The target is a bacterial acyl carrier protein.

Target sequence: MDKQQIFNDVVGIIKDYVKDESKLENVSMETSILDDLKVNSARLVDIIIQFEDTFDIEIDDDDADNIRSIGDAVNYIAGRVGADQGAE

Starting binder sequence: SRRRALRRIAAKYIRHLSILVGAMRNLLSPDTYRELRAMLDRAARRNDAGTPPGVVAGDIDGIIARLREVIRDPDFRERFERIVAGYREAMAAQ

Predicted complex (target, then binder):
């Protein structure tokens, strides 16, 4: 799974938690989930759990704390999915 | 095995509760945050060490009870109760 597909899937997951969908028109790897998309920290917990289920990975709390931008999520997931798929 | 399955359930829900507590860090007093982190870290270590599942379930029950006491924010309360419901359902299926 390449980073573009992961990016699209991540945005698709976040989309359900963004009140103003117009904020999703110009998202990038630098877009802050909390600050730019106005997703509150409680909703971010749900997003992190959805990443686990969608990508079949386990995200510990230290790693979850470091996921702040879309790019943080994409890079983390790419590293985890690439390593796991390679091992399988 | 059923023991391996129970250990995996415990690991998952300790992790989800840890993510929740981390996200609440700025809403908790430093002492309360430290207390919850210690409870979570201990439960994780005991589960990883192969402590009998019933003992770890007791650890998790204590964490749940403490969180139920300290969460004041309605959004975090809703997320917490969903995590607990998932845990109870997973444990009941075993």
């Amino acid at each position: 799974m390449d980073k573009q597909q992961i990016f699209n899937d991540v945005v698709g997951i976040i989309k359900d938690y963004v009140k103003d969908e117009s904020k999703l028109e110009n998202v990038s790897m630098e877009t802050s989930i909390l600050d730019d998309l106005k997703v509150n920290s409680a909703r971010l917990v749900d997003i992190i759990i959805q990443f686990e289920d969608t990508f079949d990975i386990e995200i510990d709390d230290d790693d979850a704390d470091n996921i702040r931008s879309i790019g943080d999520a994409v890079n983390y997931i790419a590293g985890r999915v690439g390593a796991d798929q390679g091992a399988e | 095995s059923r023991r391996r399955a129970l250990r995996r359930i415990a690991a998952k829900y300790i992790r989800h509760l840890s993510i929740l507590v981390g996200a609440m860090r700025n809403l908790l007093s430093p002492d309360t945050y430290r207390e919850l982190r210690a409870m979570l870290d201990r439960a994780a270590r005991r589960n990883d060490a192969g402590t009998p599942p019933g003992v770890v379930a007791g650890d998790i029950d204590g964490i749940i009870a403490r969180l139920r006491e300290v969460i004041r924010d309605p959004d975090f309360r809703e997320r917490f109760e969903r995590i607990v419901a998932g845990y109870r359902e997973a444990m009941a299926a075993q």

Every structure and binding outcome here is computed rather than measured.

The first variant changes binder Arg15 to Lys in helix 1. The arginine forms salt bridges with target Glu52 and Glu58 and lies against Glu58, Ile59 and Asp60. The variant is predicted to bind worse, so the starting design remains the incumbent, the best so far. No reliable pose emerges, but lysine keeps the charge, suggesting that arginine's reach or shape matters.

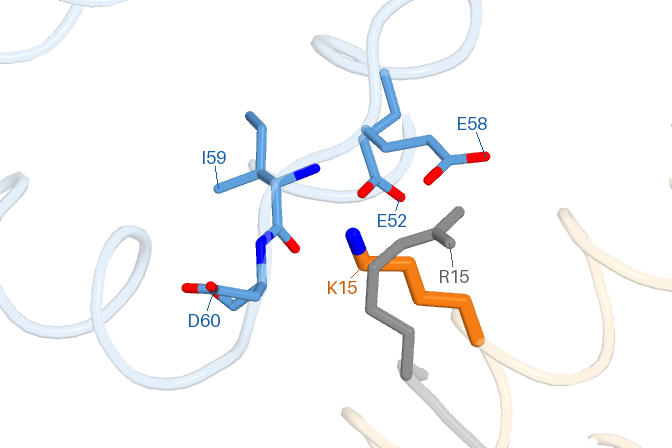
Binder Arg15 (gray) to Lys (orange), with target Glu52, Glu58, Ile59 and Asp60 (blue). Each close-up shows one of several predicted models, with close polar atoms joined by dashes; the discussion ignores those that don't recur across predictions.

Changing binder Arg15 to Glu reverses the charge facing those same target residues. The modelled interaction gets weaker. The binder cannot be placed with confidence, though repulsion between acidic groups is a plausible cause.

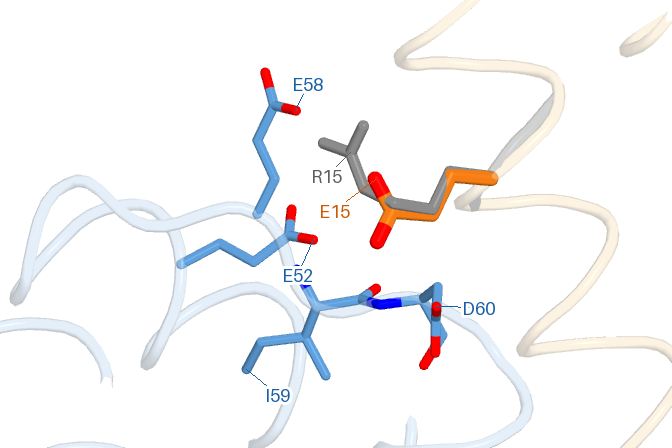
Arg15 to Glu, overlaid on the incumbent's pose, with target Glu52, Glu58, Ile59 and Asp60.

The next variant combines Ser18 to His in binder helix 1 with Phe76 to Pro and Arg79 to Tyr in helix 4. The original residues touch, respectively, target Asp61, Ser41 and Ala42, and Ala42 and Asp46. Predicted binding is worse, with no dependable pose. Proline may disrupt helix 4, but no single edit can be blamed.

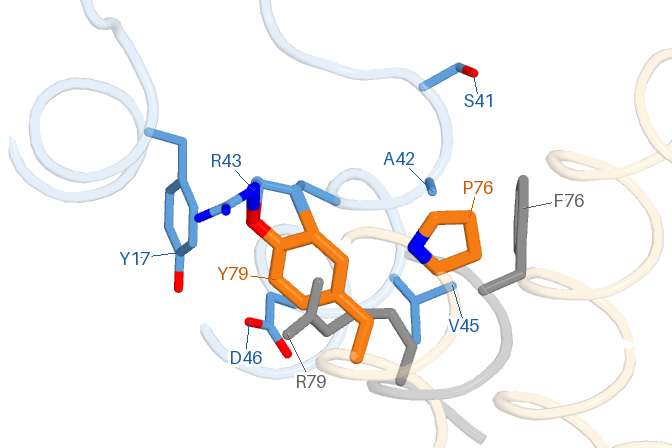
Arg79 to Tyr and Phe76 to Pro, with target Ser41, Ala42 and Asp46.

Binder Ile19 to Tyr enlarges a helix 1 residue touching target Asp61 and Ala64. This variant is predicted to bind better and becomes the incumbent. Tyrosine also reaches target Ile48, Ile49, Glu52 and Ile59, hydrogen bonding to Glu52 and the Ile59 backbone. These gains probably outweigh binder Arg15's lost contact with target Ile59.

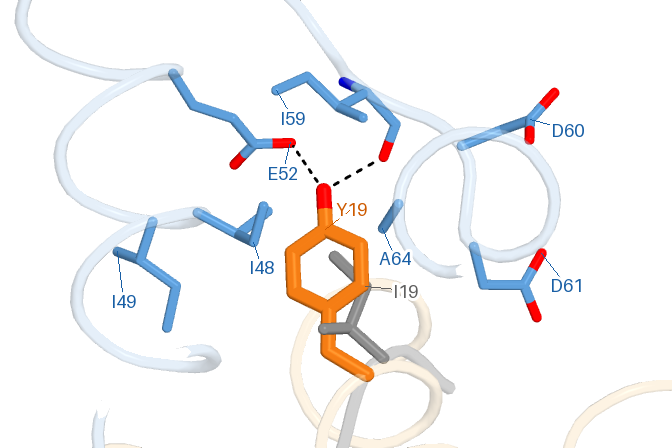
Ile19 to Tyr, with target Ile48, Ile49, Glu52 and Ile59.

Binder Gly22 to Leu adds a side chain where helix 1 makes no lasting target contact. The modelled interaction gets much stronger, and the edit is kept. Leucine rests against target Asp61 and Asp65, while binder Ser18 gains a hydrogen bond to the former and binder Arg25 a salt bridge to the latter. Replacing flexible glycine may both steady the helix and fill space.

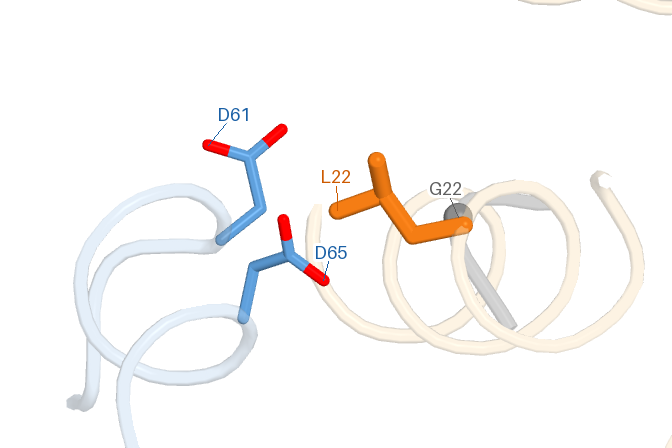
Gly22 to Leu, with target Asp61 and Asp65.

Binder Tyr19 to Leu removes the ring and the hydrogen bonds to target Glu52 and Ile59. The variant is predicted to bind worse, so tyrosine stays. Leucine touches only target Val45 and Ile48, apparently too little to replace tyrosine's broad contact.

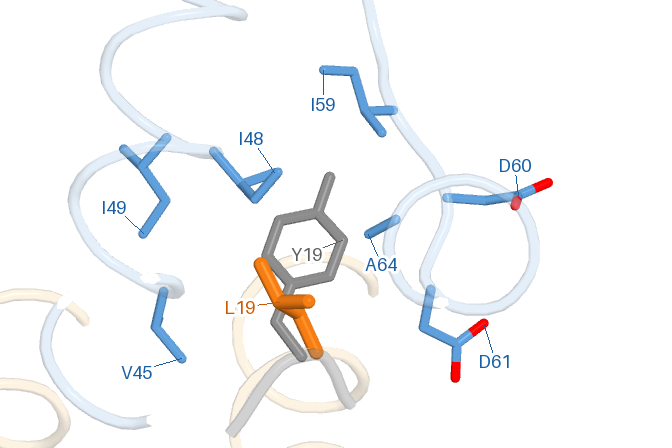
Tyr19 to Leu, with target Val45, Ile48 and Ile59.

In helix 4, binder Arg79 to Lys replaces a residue that touches target Ala42 and forms a salt bridge with Asp46. Predicted binding is far worse. Lysine keeps the bridge but shifts from target Ala42 to Val45, and binder Ser18 loses its hydrogen bond. With binder Glu78 gaining a bridge to target Arg43, the contacts do not readily explain so large a drop.

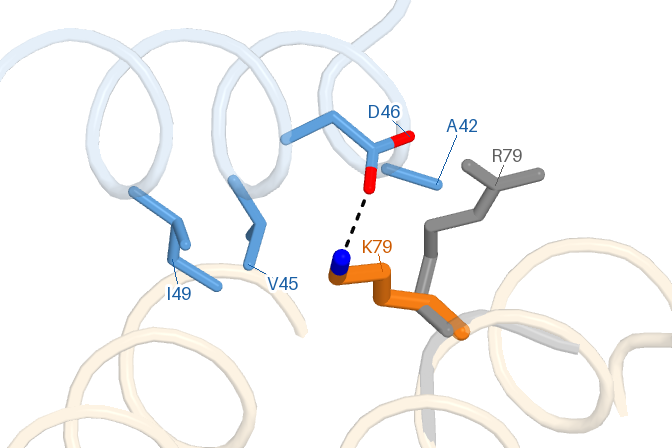
Arg79 to Lys, with target Ala42, Val45 and Asp46.

Binder Asp75 to Trp, also in helix 4, replaces a hydrogen bond partner of target Asn40. The modelled interaction weakens. Tryptophan leans on target Arg43 instead, probably a poor exchange for the polar bond.

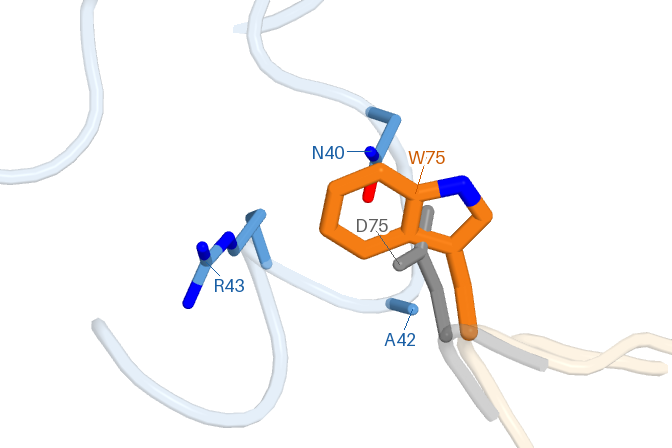
Asp75 to Trp, with target Asn40, Ala42 and Arg43.

Binder Arg79 to Thr shortens the side chain meeting target Ala42 and Asp46. The variant is predicted to bind far better and takes over as incumbent. Threonine hydrogen bonds to target Arg43, Asp46 and the Ala42 backbone, and sits against Val45, while binder Glu78 pairs with target Arg43. A compact hydrogen bonding group seems to suit this spot better than a long, positive one.

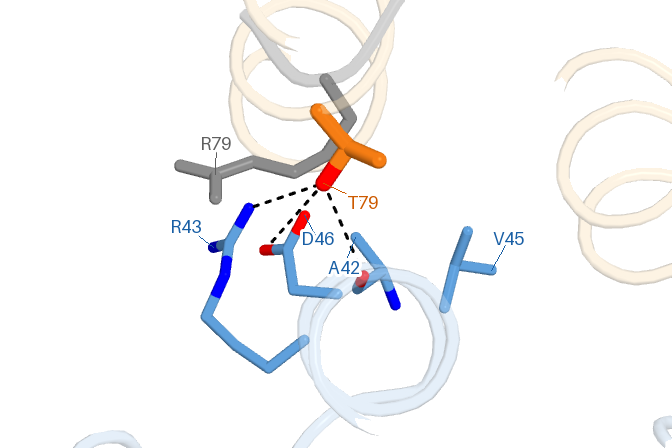
Arg79 to Thr, with target Ala42, Arg43, Val45 and Asp46.

Binder Arg15 to Trp puts an aromatic ring in place of the charge bridging target Glu52 and Glu58. The modelled interaction gets much weaker. Tryptophan lies along target Glu58, Ile59 and Asp60, and binder Tyr19 no longer packs against target Glu52. Bulk apparently cannot replace the salt bridges.

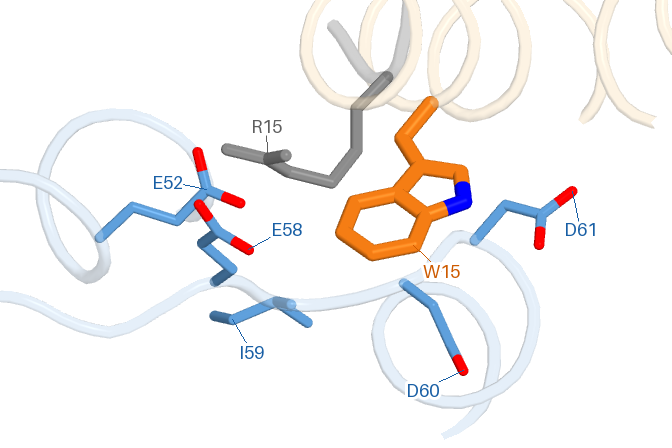
Arg15 to Trp, with target Glu52, Glu58, Ile59 and Asp60.

Binder Thr79 to Asn alters the residue hydrogen bonded to target Ala42, Arg43 and Asp46. This variant is predicted to bind far worse. Asparagine keeps the bonds to Ala42 and Asp46 but not Arg43, and binder Tyr19 loses touch with target Val45. Threonine's particular shape may matter as much as its polarity.

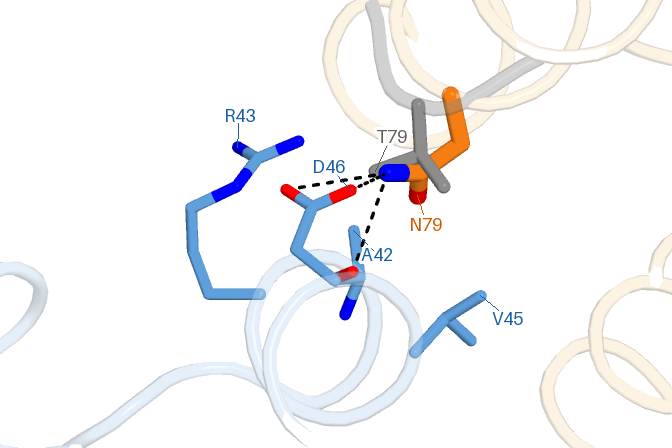
Thr79 to Asn, with target Ala42, Arg43, Val45 and Asp46.

Binder Arg82 to Asn removes a helix 4 charge that pairs with target Asp46 but lies near target Arg43. Predicted binding is about the same, and the incumbent stands. Asparagine makes no persistent contact, so the lost attraction and relieved repulsion may cancel.

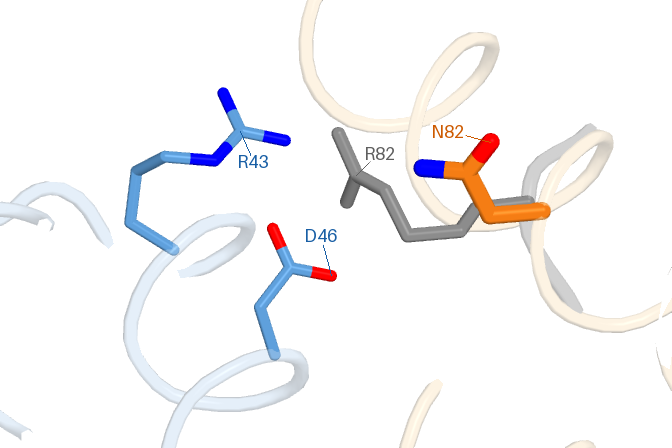
Arg82 to Asn, with target Arg43 and Asp46.

Binder Ser18 to Ala, Tyr19 to Ser and Asp75 to Glu come together. Ser18 touches target Asp61, Tyr19 spans the patch around target Ile48, and Asp75 engages target Asn40 and Arg43. The modelled interaction gets weaker. Both new helix 1 residues touch only target Asp61, while the glutamate keeps Arg43 but loses Asn40. Losing the ring is a likely cause, though this variant does not isolate it.

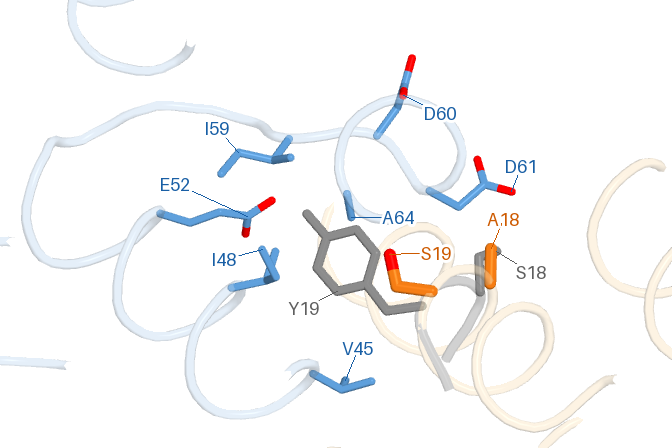
Tyr19 to Ser and Ser18 to Ala, with target Ile48, Glu52 and Asp61.

Another variant joins binder Arg15 to Lys, Arg25 to Asn and Glu78 to Arg. The original residues form salt bridges with target Glu52 and Glu58, Asp65, and Arg43, respectively. It is predicted to bind far worse. Of those bridges only the one to Glu52 survives, and binder Arg78 puts positive charge near target Arg43. Poorer charge matching overall is probably responsible.

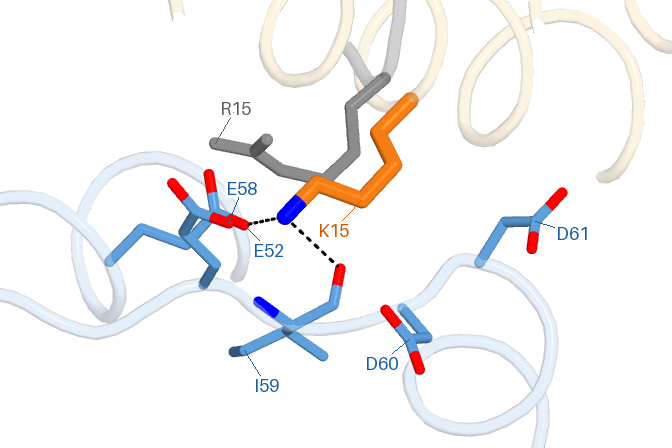
Arg15 to Lys, with target Glu52 and Glu58.

Next come binder His16 to Arg and Tyr19 to Ile in helix 1, with Asp61 to Ala in binder helix 3. The histidine touches target Ile49, both it and the tyrosine hydrogen bond to target Glu52, and the binder's own Asp61 makes no regular contact. The modelled interaction gets stronger, and all three edits carry forward. Binder Arg16 forms salt bridges with target Glu52 and Asp53, and binder Arg15 gains contact with target Ile59 and Asp60, including a backbone hydrogen bond to Ile59. The isoleucine keeps only target Val45, Asp61 and Ala64, and the alanine adds no contact. The arginines may more than compensate for the lost ring, but credit cannot be assigned.

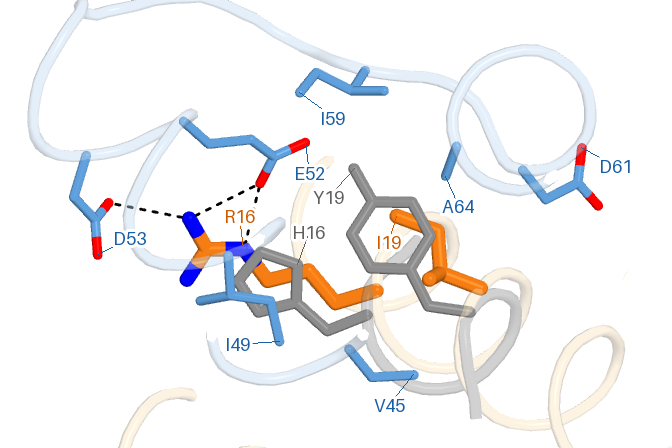
Tyr19 to Ile and His16 to Arg, with target Val45, Ile49, Glu52 and Asp53.

Binder Glu78 to Asp shortens a helix 4 acid paired with target Arg43. Predicted binding is essentially unchanged, and glutamate stays. Aspartate scarcely reaches the arginine, suggesting that this bridge contributes little.

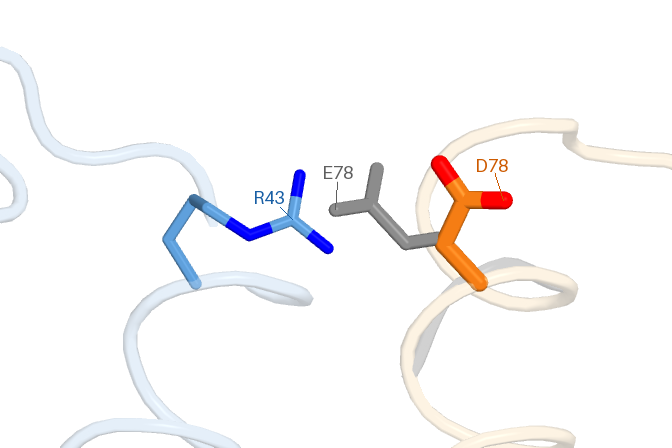
Glu78 to Asp, with target Arg43.

Binder Asp75 to Glu lengthens the acid engaging target Asn40 and Arg43. The modelled interaction holds about level, so the edit is not kept. Glutamate retains the salt bridge and backbone hydrogen bond with Arg43, which may make the lost Asn40 bond dispensable.

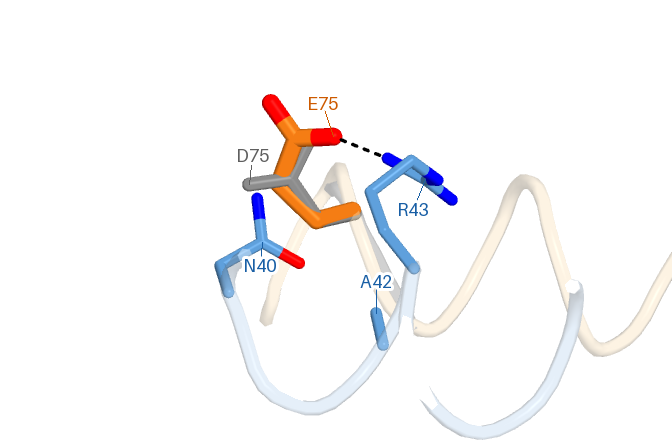
Asp75 to Glu, with target Asn40, Ala42 and Arg43.

Binder Arg15 to Phe replaces a residue that now pairs with target Glu52, bonds to the Ile59 backbone and touches Glu58 and Asp60. The variant is predicted to bind worse. Phenylalanine meets only Asp60, and its inability to make those polar bonds probably explains the loss.

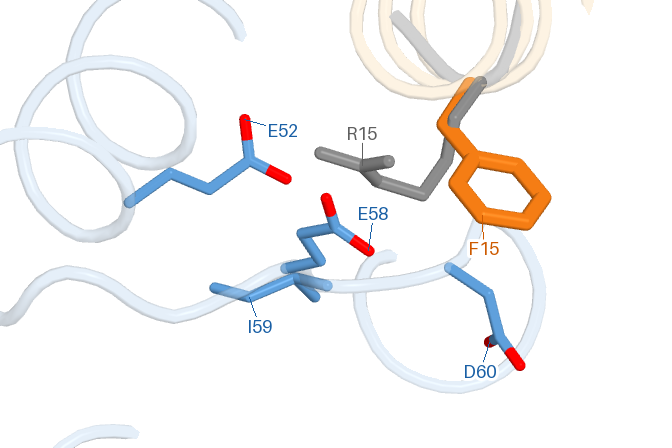
Arg15 to Phe, with target Glu52, Glu58, Ile59 and Asp60.

The best design overall carries the binder edits His16 to Arg, Gly22 to Leu, Asp61 to Ala and Arg79 to Thr, with position 19 back at isoleucine. It is predicted to bind far better than the start, in a confidently modelled pose.

Final binder sequence: SRRRALRRIAAKYIRRLSILVLAMRNLLSPDTYRELRAMLDRAARRNDAGTPPGVVAGDIAGIIARLREVIRDPDFRETFERIVAGYREAMAAQ

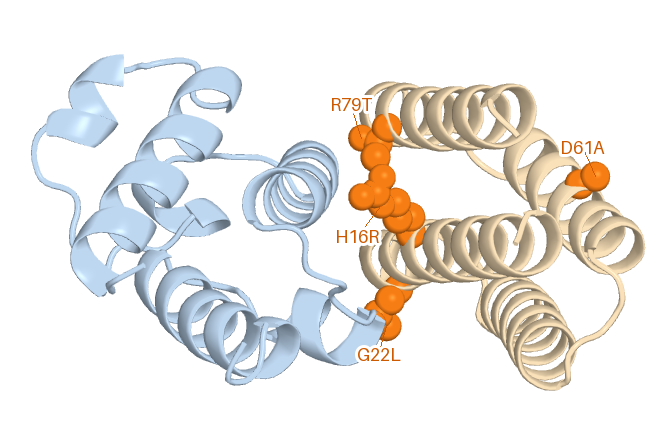
The final complex, with the target pale blue, the binder pale orange and side chains that differ from the start as orange spheres.

The predictions favor a binder that meets this target with helices 1 and 4. On helix 1, they favor positive side chains facing the target's acids, especially arginine at position 15, where every replacement fares worse. Binder Arg16 and Arg25 fit this pattern, though neither is tested alone. Leucine is strongly preferred to glycine at 22. At 19, tyrosine beats isoleucine and leucine in single edits, although isoleucine serves in the best combination.

On helix 4, the predictions favor threonine at 79, bonding to target Ala42, Arg43 and Asp46, and either acid at 75. Position 78 tolerates a shorter acid, and 82 tolerates asparagine. They argue against lysine, glutamate or aromatic rings at 15, tryptophan at 75, and asparagine or long, positive side chains at 79.